Biochemist: The target is a STAS domain-containing protein from Beijerinckiaceae: MGETQGNTAPSNRAQEPRRARIVELPAALDLKAAAPLVAELLACRGDELLVDASRVERLGGQCLQALMSAAMTWKADELPLAIVDASQDFIDGLRRFGVALEDLTDRDFTK

The starting nanobody, numbered sequentially along the chain, is: QVQLQESGGGLVQAGGSLRLSCAASGTDFSIIMFGWYRQAPGKEREFVAAIMKGGSIVYADSVKGRFTISRDNAKNTVYLQMNSLKPEDTAVYYCAVLIRDTDDGYAYIYWGQGTQVTVSS

Folding the sequences together gives this model.
């Protein structure tokens, strides 16, 4: 956006590819998973973050709070956080708590 | 190393159709996501569509119902079928892939060079 590449595609001229930290969520995001999840997310702070929710089978309130807090933290840090490959159970879990996937994810993390 | 080869762009009348393709080649990688992005002159690059390894698909609101993303896993190729094209779809379309090629806790994004789509009135 403000770098020398201007308004064209990212340069193909032998530049290192952009990278992001990736966290794979466990199948059970229940009460017992909350503290480990918080610890793992905090360890990623300072990096762009991708959260892989493809394996999630259950979503509890404490883990949801951890994810929402991370979304707010990354936004305050001006770094992207995106949920990639959300399972239907994860989506259904969000719906049960009245949370939209859009509340957790930066749809265009490529900026 | 991953290389991307895009094709299928061109000039088309409004209401027409185009099909974009993007083939990923290289060794020792796992593709997490194929994505299509576009950039019109003087505008920021915007998301168009993505298809995840697990099969989940996401579209930008501006293209829902008109564009269809699909993939051929045997060929490591993603497609974008663009129907009912409008002049505001005019842009350079870029393929992007999100790759995990090592177990270092990171994923890497690679971009194609882009293919021009021009929709005339």
């Amino acid at each position: 956006m403000g770098e020398t590449q201007g308004n064209t595609a990212p340069s193909n001229r032998a530049q290192e590819p952009r990278r992001a930290r990736i966290v794979e969520l466990p199948a059970a995001l229940d009460l017992k998973a909350a503290a480990p999840l918080v610890a793992e997310l905090l360890a990623c702070r300072g990096d762009e973050l991708l959260v892989d929710a493809s394996r999630v089978e259950r979503l509890g309130g404490q883990c949801l709070q951890a994810l929402m807090s991370a979304a707010m933290t990354w936004k305050a840090d001006e770094l992207p956080l995106a949920i990639v490959d959300a399972s239907q159970d994860f989506i259904d879990g969000l719906r049960r708590f009245g949370v939209a996937l859009e509340d957790l994810t930066d749809r265009d993390f490529t900026k | 190393q991953v290389q991307l080869q895009e094709s299928g762009g061109g000039l088309v009348q409004a209401g027409g159709s185009l099909r974009l393709s993007c083939a990923a080649s290289g060794t020792d990688f796992s593709i997490i996501m194929f994505g299509w992005y576009r950039q019109a002159p003087g505008k920021e690059r915007e998301f168009v569509a993505a298809i995840m390894k697990g099969g989940s698909i996401v579209y930008a609101d501006s293209v829902k119902g008109r564009f269809t993303i699909s993939r051929d896993n045997a060929k490591n190729t993603v497609y974008l079928q663009m129907n009912s094209l409008k002049p505001e779809d005019t842009a350079v379309y870029y393929c992007a892939v999100l790759i995990r090629d090592t177990d270092d806790g990171y994923a890497y994004i690679y971009w194609g060079q882009g293919t021009q789509v021009t929709v005339s009135s």

Structural biologist: All structures and outcomes here are computed, and none has been checked by experiment.

Biochemist: What happens with G105W, Y108W and Y110N in the binder's CDR3?

Structural biologist: Predicted affinity decreases sharply. In the parent, G105 makes a backbone hydrogen bond with target I22, Y108 rests on target P17 and R19, and Y110 on P17. The candidate has no reliable pose, so I cannot trace the loss to any one mutation.

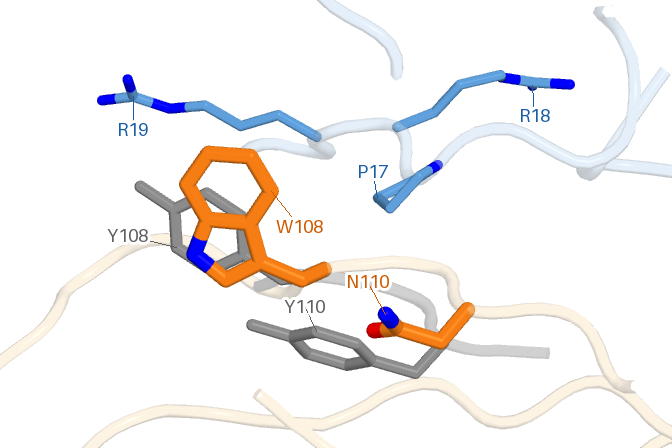
Y108W and Y110N near target P17, R18 and R19, with old side chains gray, new ones orange and target residues blue. Only one of the repeated predictions is pictured each time, with dashes for its possible hydrogen bonds; the text counts only contacts that most of the models share.

Biochemist: And G105Y with A107Y?

Structural biologist: The modelled interaction gets much weaker, again without a dependable pose. These small CDR3 residues normally pair backbone to backbone with target I22 and A20. Such close pairing may leave little room for two added rings.

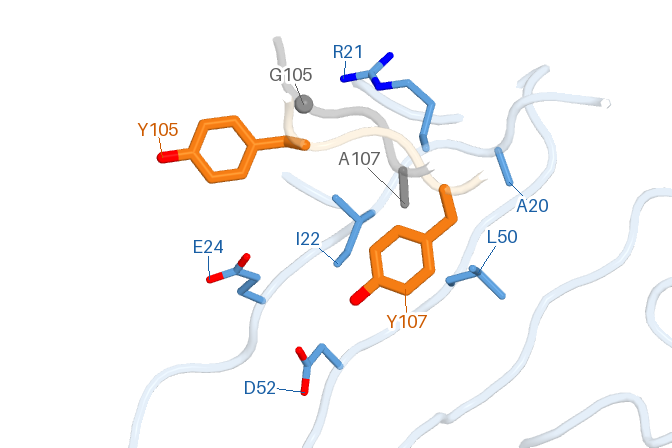
A107Y and G105Y beside target A20, R21 and I22.

Biochemist: What about K53S in CDR2?

Structural biologist: Predicted affinity decreases. The lysine only grazes target D85, while serine hydrogen-bonds to it, so the contacts don't explain the drop.

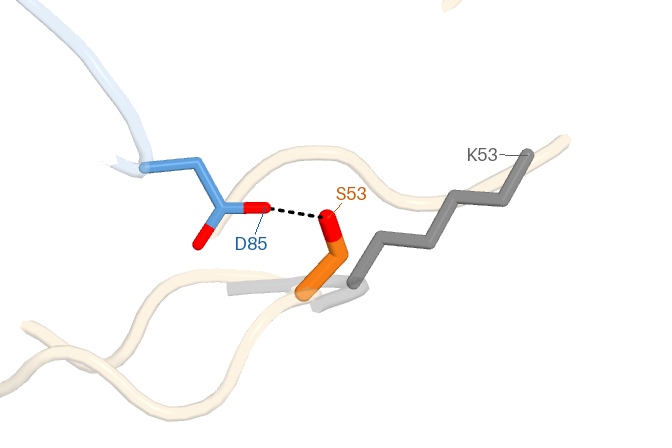
K53S beside target D85.

Biochemist: How do S56T, R100T and Y110W fare together?

Structural biologist: They weaken the modelled interaction. The parent's S56 hydrogen-bonds to target D85, and its R100 and Y110 lie against target I22 and P17. The candidate's placement is too uncertain to say what replaces these contacts.

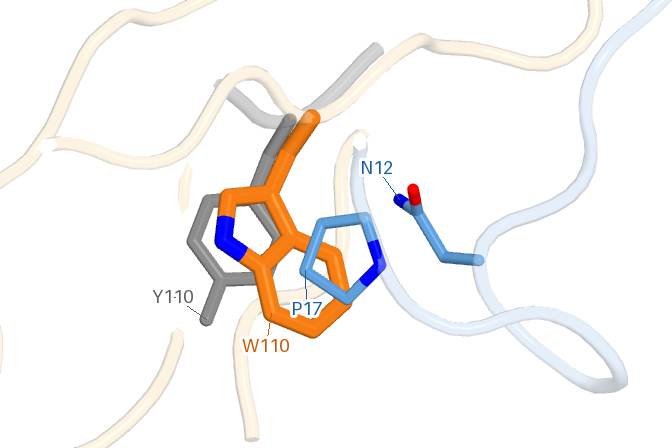
Y110W near target N12 and P17.

Biochemist: What does I109E do in CDR3?

Structural biologist: Predicted affinity barely moves. Glutamate keeps the backbone hydrogen bond and packing with target R18 and adds a salt bridge to it, but gives up isoleucine's contact with target T110. Gain and loss may cancel, and the parent stays.

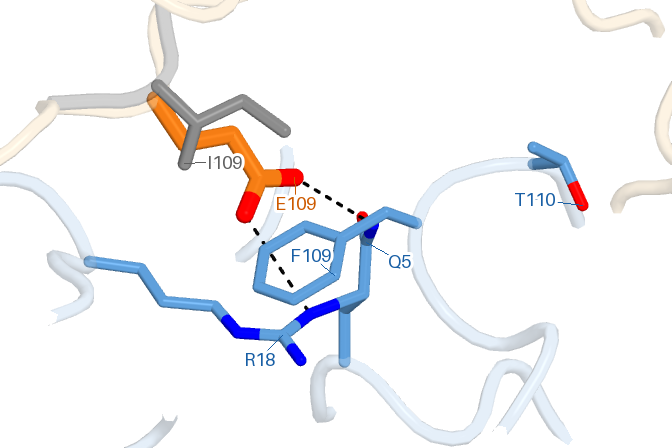
I109E among target R18, F109 and T110.

Biochemist: And L98I, also in CDR3?

Structural biologist: Predicted affinity increases, and this becomes the parent. Leucine touches target L50 and F109, whereas isoleucine touches F109 and T110. Binder M33 also reaches T110, and G54 gains a backbone hydrogen bond with target V84. Branching nearer the backbone may suit this largely nonpolar patch.

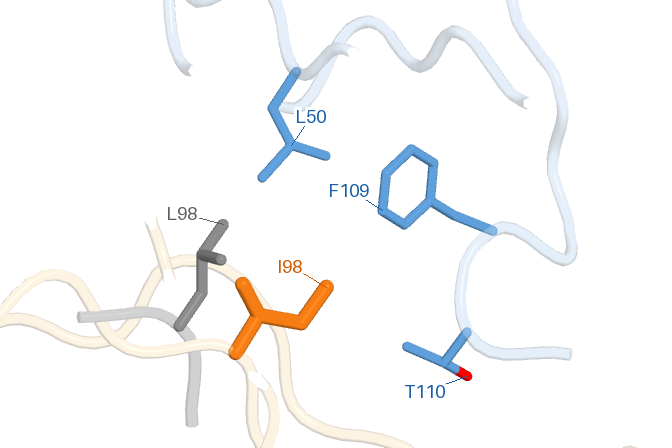
L98I with target L50, F109 and T110.

Biochemist: What comes of Y106M, A107P and Y108N?

Structural biologist: A much weaker modelled interaction, in a different pose. These CDR3 residues leave the target's P17 to R21 stretch for the region around its V84 and D85. Proline lacks a backbone amide hydrogen, which could disrupt the pairing with target A20, though both tyrosines are lost too.

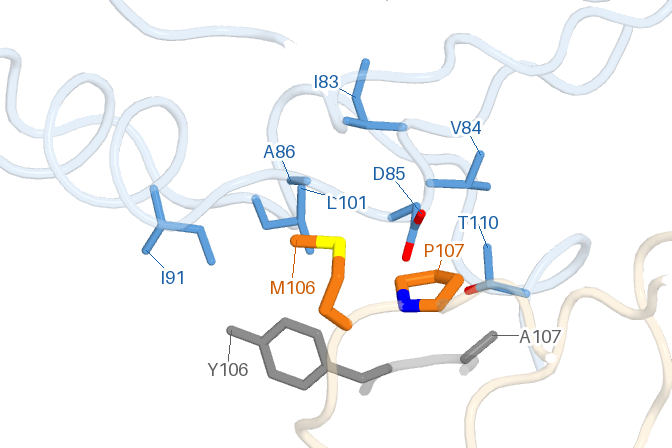
Y106M and A107P near target V84, D85 and A86, with the old binder laid onto the new pose.

Biochemist: How about G54A, Y106L and Y110L?

Structural biologist: Predicted affinity falls steeply. Leucine at 106 touches only target R19, where tyrosine also covers A20 and R21, and binder G105 loses its bond to target I22. A54's backbone bonds to target D85 instead of V84, and L110 meets target P17. A loosened CDR3 is one plausible cause.

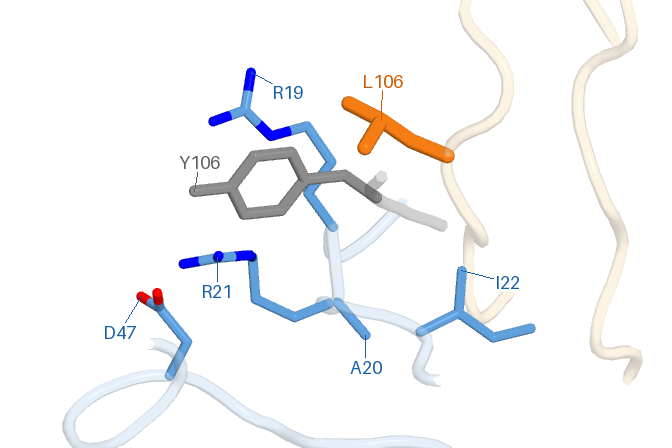
Y106L beside target R19, A20 and R21.

Biochemist: What if I98L is combined with G105R and Y110W?

Structural biologist: The modelled interaction becomes far weaker, and the pose shifts. L98 moves off target F109 and T110 to L50 and V84, and W110 finds no lasting partner. R105 keeps the backbone bond to target I22 but brings positive charge beside target R21, which may be repulsive.

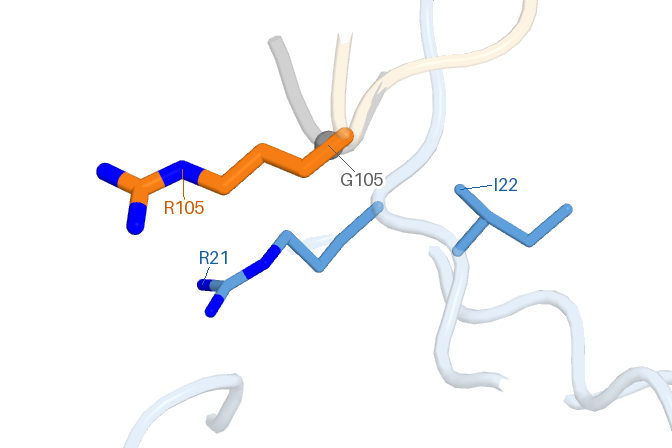
G105R next to target R21 and I22.

Biochemist: And M52E in CDR2 with A96T in CDR3?

Structural biologist: Predicted affinity increases greatly, so both are carried forward. E52 retains methionine's contact with target V84 and adds a hydrogen bond to the backbone of target D85, despite their like charges. T96 reaches target T110, which alanine does not steadily touch, and framework F47 settles against target R107. Either mutation, or both, could be responsible.

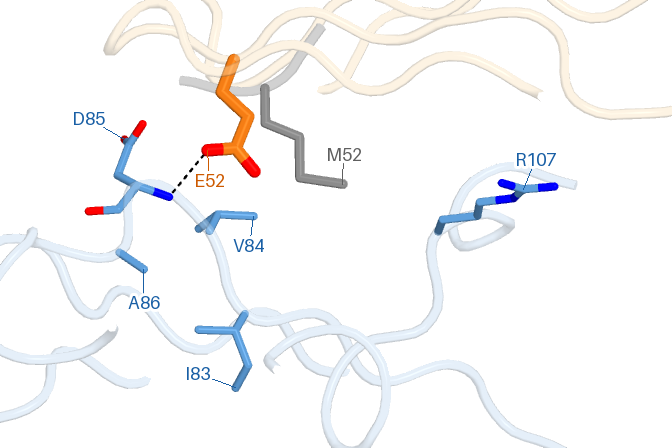
M52E near target V84, D85 and R107.

Biochemist: Does Y106F change anything?

Structural biologist: The modelled interaction is about as strong as before, and the parent stays. Phenylalanine lies on target R19 and R21 just as tyrosine does, so the hydroxyl seems dispensable, although binder G105 loses its backbone bond to target I22.

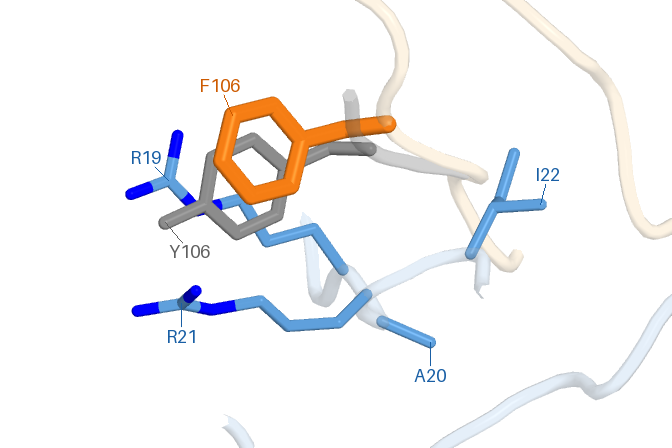
Y106F against target R19 and R21.

Biochemist: What about E52M with G105P?

Structural biologist: There is a large decrease in predicted affinity. Methionine touches target V84 and D85 but cannot make glutamate's hydrogen bond. P105 still bonds to target I22, yet the pose shifts and binder F47 leaves target R107. The missing bond or a stiffer CDR3 could be the cause.

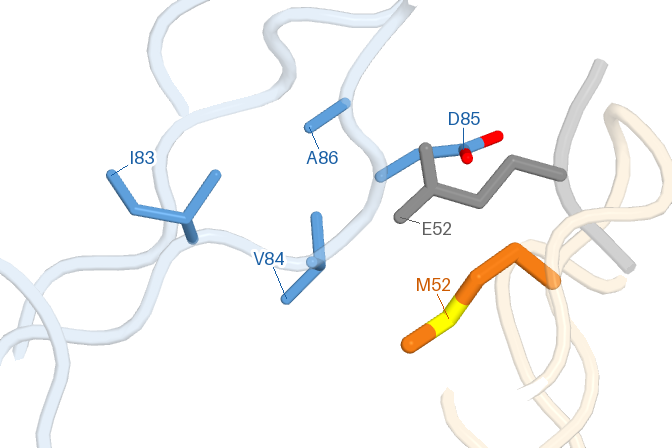
E52M beside target V84 and D85.

Biochemist: How does a candidate with K53L, I98L and Y108R do?

Structural biologist: Its modelled interaction is much weaker. L53 loses lysine's faint contact with target D85. L98 holds only target L50, where isoleucine now spans L50, F109 and T110. R108 still touches target P17 but faces the like charge of R19. Reduced packing and repulsion may both contribute.

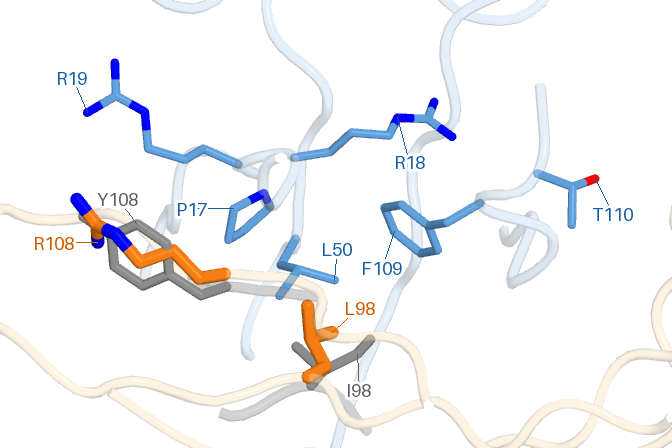
Y108R and I98L with target P17, R19, L50, F109 and T110.

Biochemist: And K53S, G54N and V58D, all in CDR2?

Structural biologist: Predicted affinity increases, making this the parent. S53 hydrogen-bonds to target D85, which lysine scarcely touches. N54 keeps glycine's bond to D85 and adds bonds to the backbone of target D85 and A86. D58 turns valine's marginal contact with target R107 into a salt bridge, and binder R100 gains one with target D52. Since K53S alone lowers predicted affinity in an earlier parent, the benefit may come from its companions or the new setting.

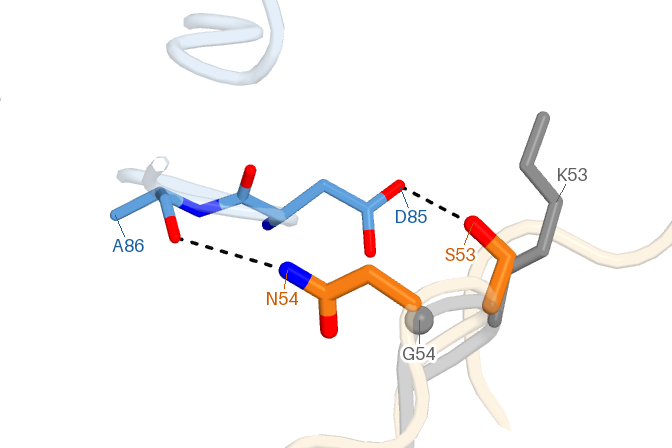
G54N and K53S beside target D85 and A86.

Biochemist: What does D58E do?

Structural biologist: It leaves predicted affinity essentially level. Glutamate keeps the salt bridge and rests against target R107, while binder Y37 and Y59 lose their hydrogen bonds to that residue. Either acid seems to serve, and the parent keeps aspartate.

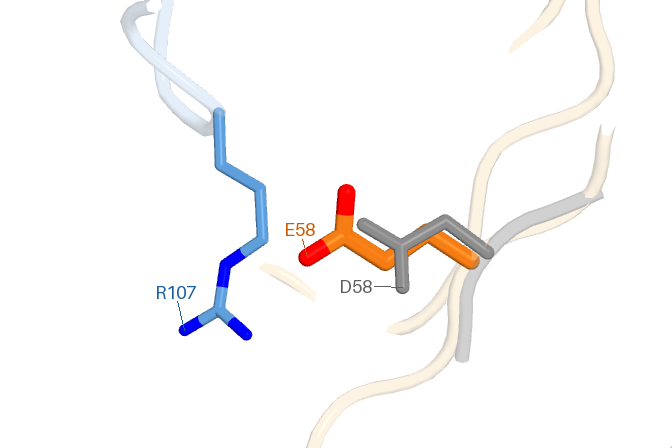
D58E beside target R107.

Biochemist: What about I98Y, R100P and A107K in CDR3?

Structural biologist: The modelled interaction weakens greatly, and the binder docks differently. Y98 leaves target L50, F109 and T110 for I22. Proline forfeits R100's contact with I22 and its salt bridges to target E24 and D52. K107 pairs with I22 instead of A20 and bridges to E24, apparently too little compensation.

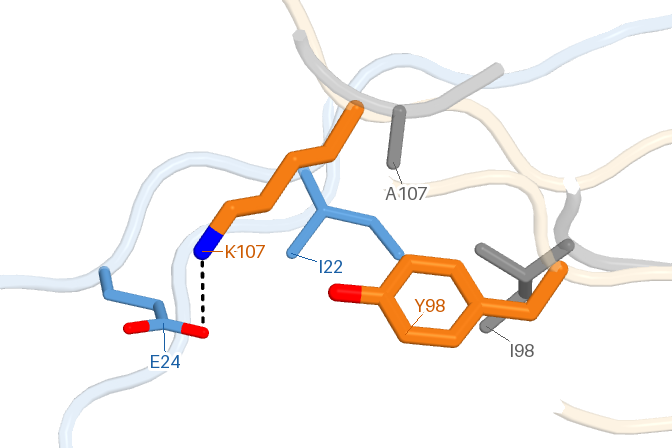
A107K and I98Y near target I22 and E24, with the old binder laid onto the new pose.

Biochemist: And R100T, G105Y and I109L?

Structural biologist: Predicted affinity decreases. T100 hardly reaches target I22 and loses arginine's salt bridges, which may account for it, though binder I98 also slips off target L50 and T110. Y105 keeps its bond to I22 and adds contact with target R21, while L109 preserves isoleucine's contacts.

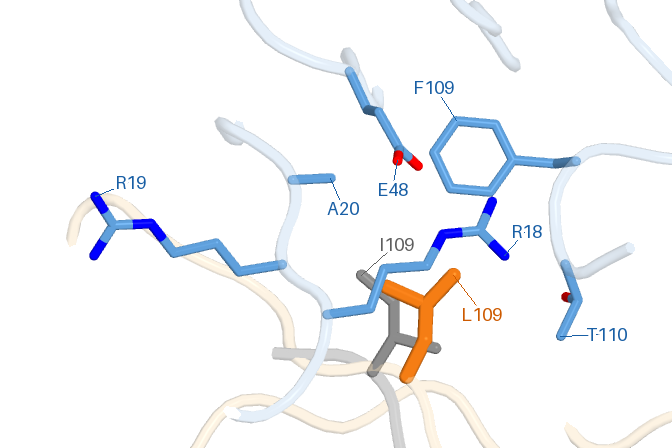
I109L among target R18, R19, F109 and T110.

Biochemist: How does Y106E fare?

Structural biologist: Predicted affinity holds steady, so the parent stays. Glutamate gives up tyrosine's contact with target R21 but stays on R19 and forms a salt bridge there. Charge pairing appears to make up for the ring.

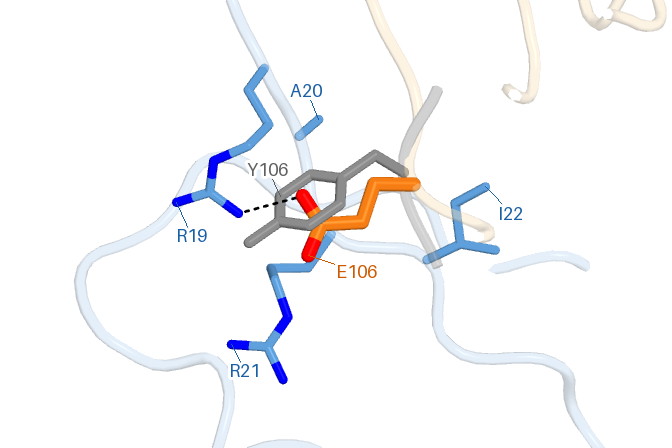
Y106E beside target R19 and R21.

Biochemist: And Y108E?

Structural biologist: The modelled interaction is comparable to the parent's, and the mutation is not kept. Glutamate stays on target P17 and swaps packing against R19 for a salt bridge, while binder D104 also pairs with R19. The exchange looks even.

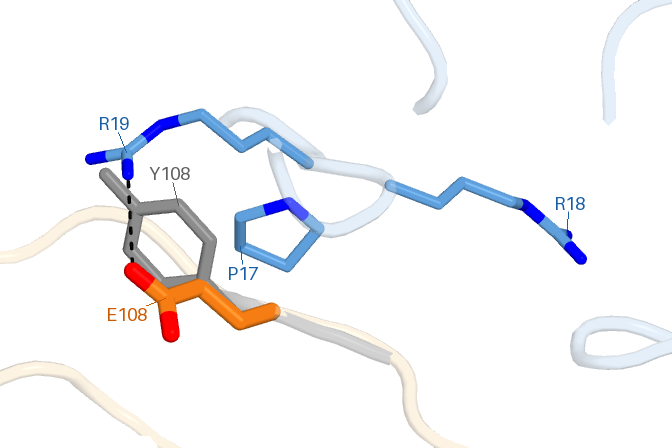
Y108E with target P17, R18 and R19.

Biochemist: Which design comes out best overall?

Structural biologist: The one carrying M52E, K53S, G54N, V58D, A96T and L98I. Its predicted affinity is far above the starting nanobody's, and its interface is modelled with confidence: QVQLQESGGGLVQAGGSLRLSCAASGTDFSIIMFGWYRQAPGKEREFVAAIESNGSIDYADSVKGRFTISRDNAKNTVYLQMNSLKPEDTAVYYCTVIIRDTDDGYAYIYWGQGTQVTVSS

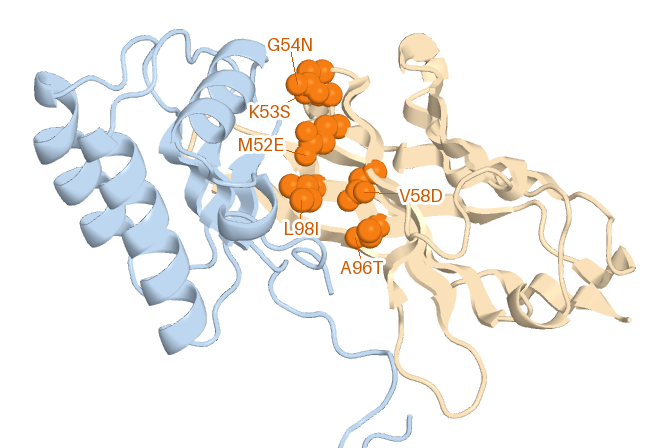
The final complex, with the target pale blue, the binder pale orange and side chains that differ from the start as orange spheres.

Biochemist: So what does this target want from a binder?

Structural biologist: The predictions favor a CDR3 whose backbone, at 105, 107 and 109, pairs with target I22, A20 and R18. Glycine at 105 and alanine at 107 look safest, although their replacements come only in combinations. Aromatic or acidic side chains at binder 106 and 108 suit the arginine-rich surface about equally, and 109 accepts isoleucine or glutamate. Isoleucine is preferred to leucine at 98, against target L50, F109 and T110, with T96 also on T110 and R100 reaching target E24 and D52.

In CDR2, they favor hydrogen-bonding side chains around target D85 and A86, as in E52, S53 and N54 together, and an acid at 58 facing target R107. Framework Y37, R45, F47 and W111 hold the target's C-terminal tail.

They argue against bulk or proline in the paired CDR3 stretch, positive charge beside target R19 and R21, and removing binder R100. An extra hydrogen bond or salt bridge does not by itself guarantee higher predicted affinity.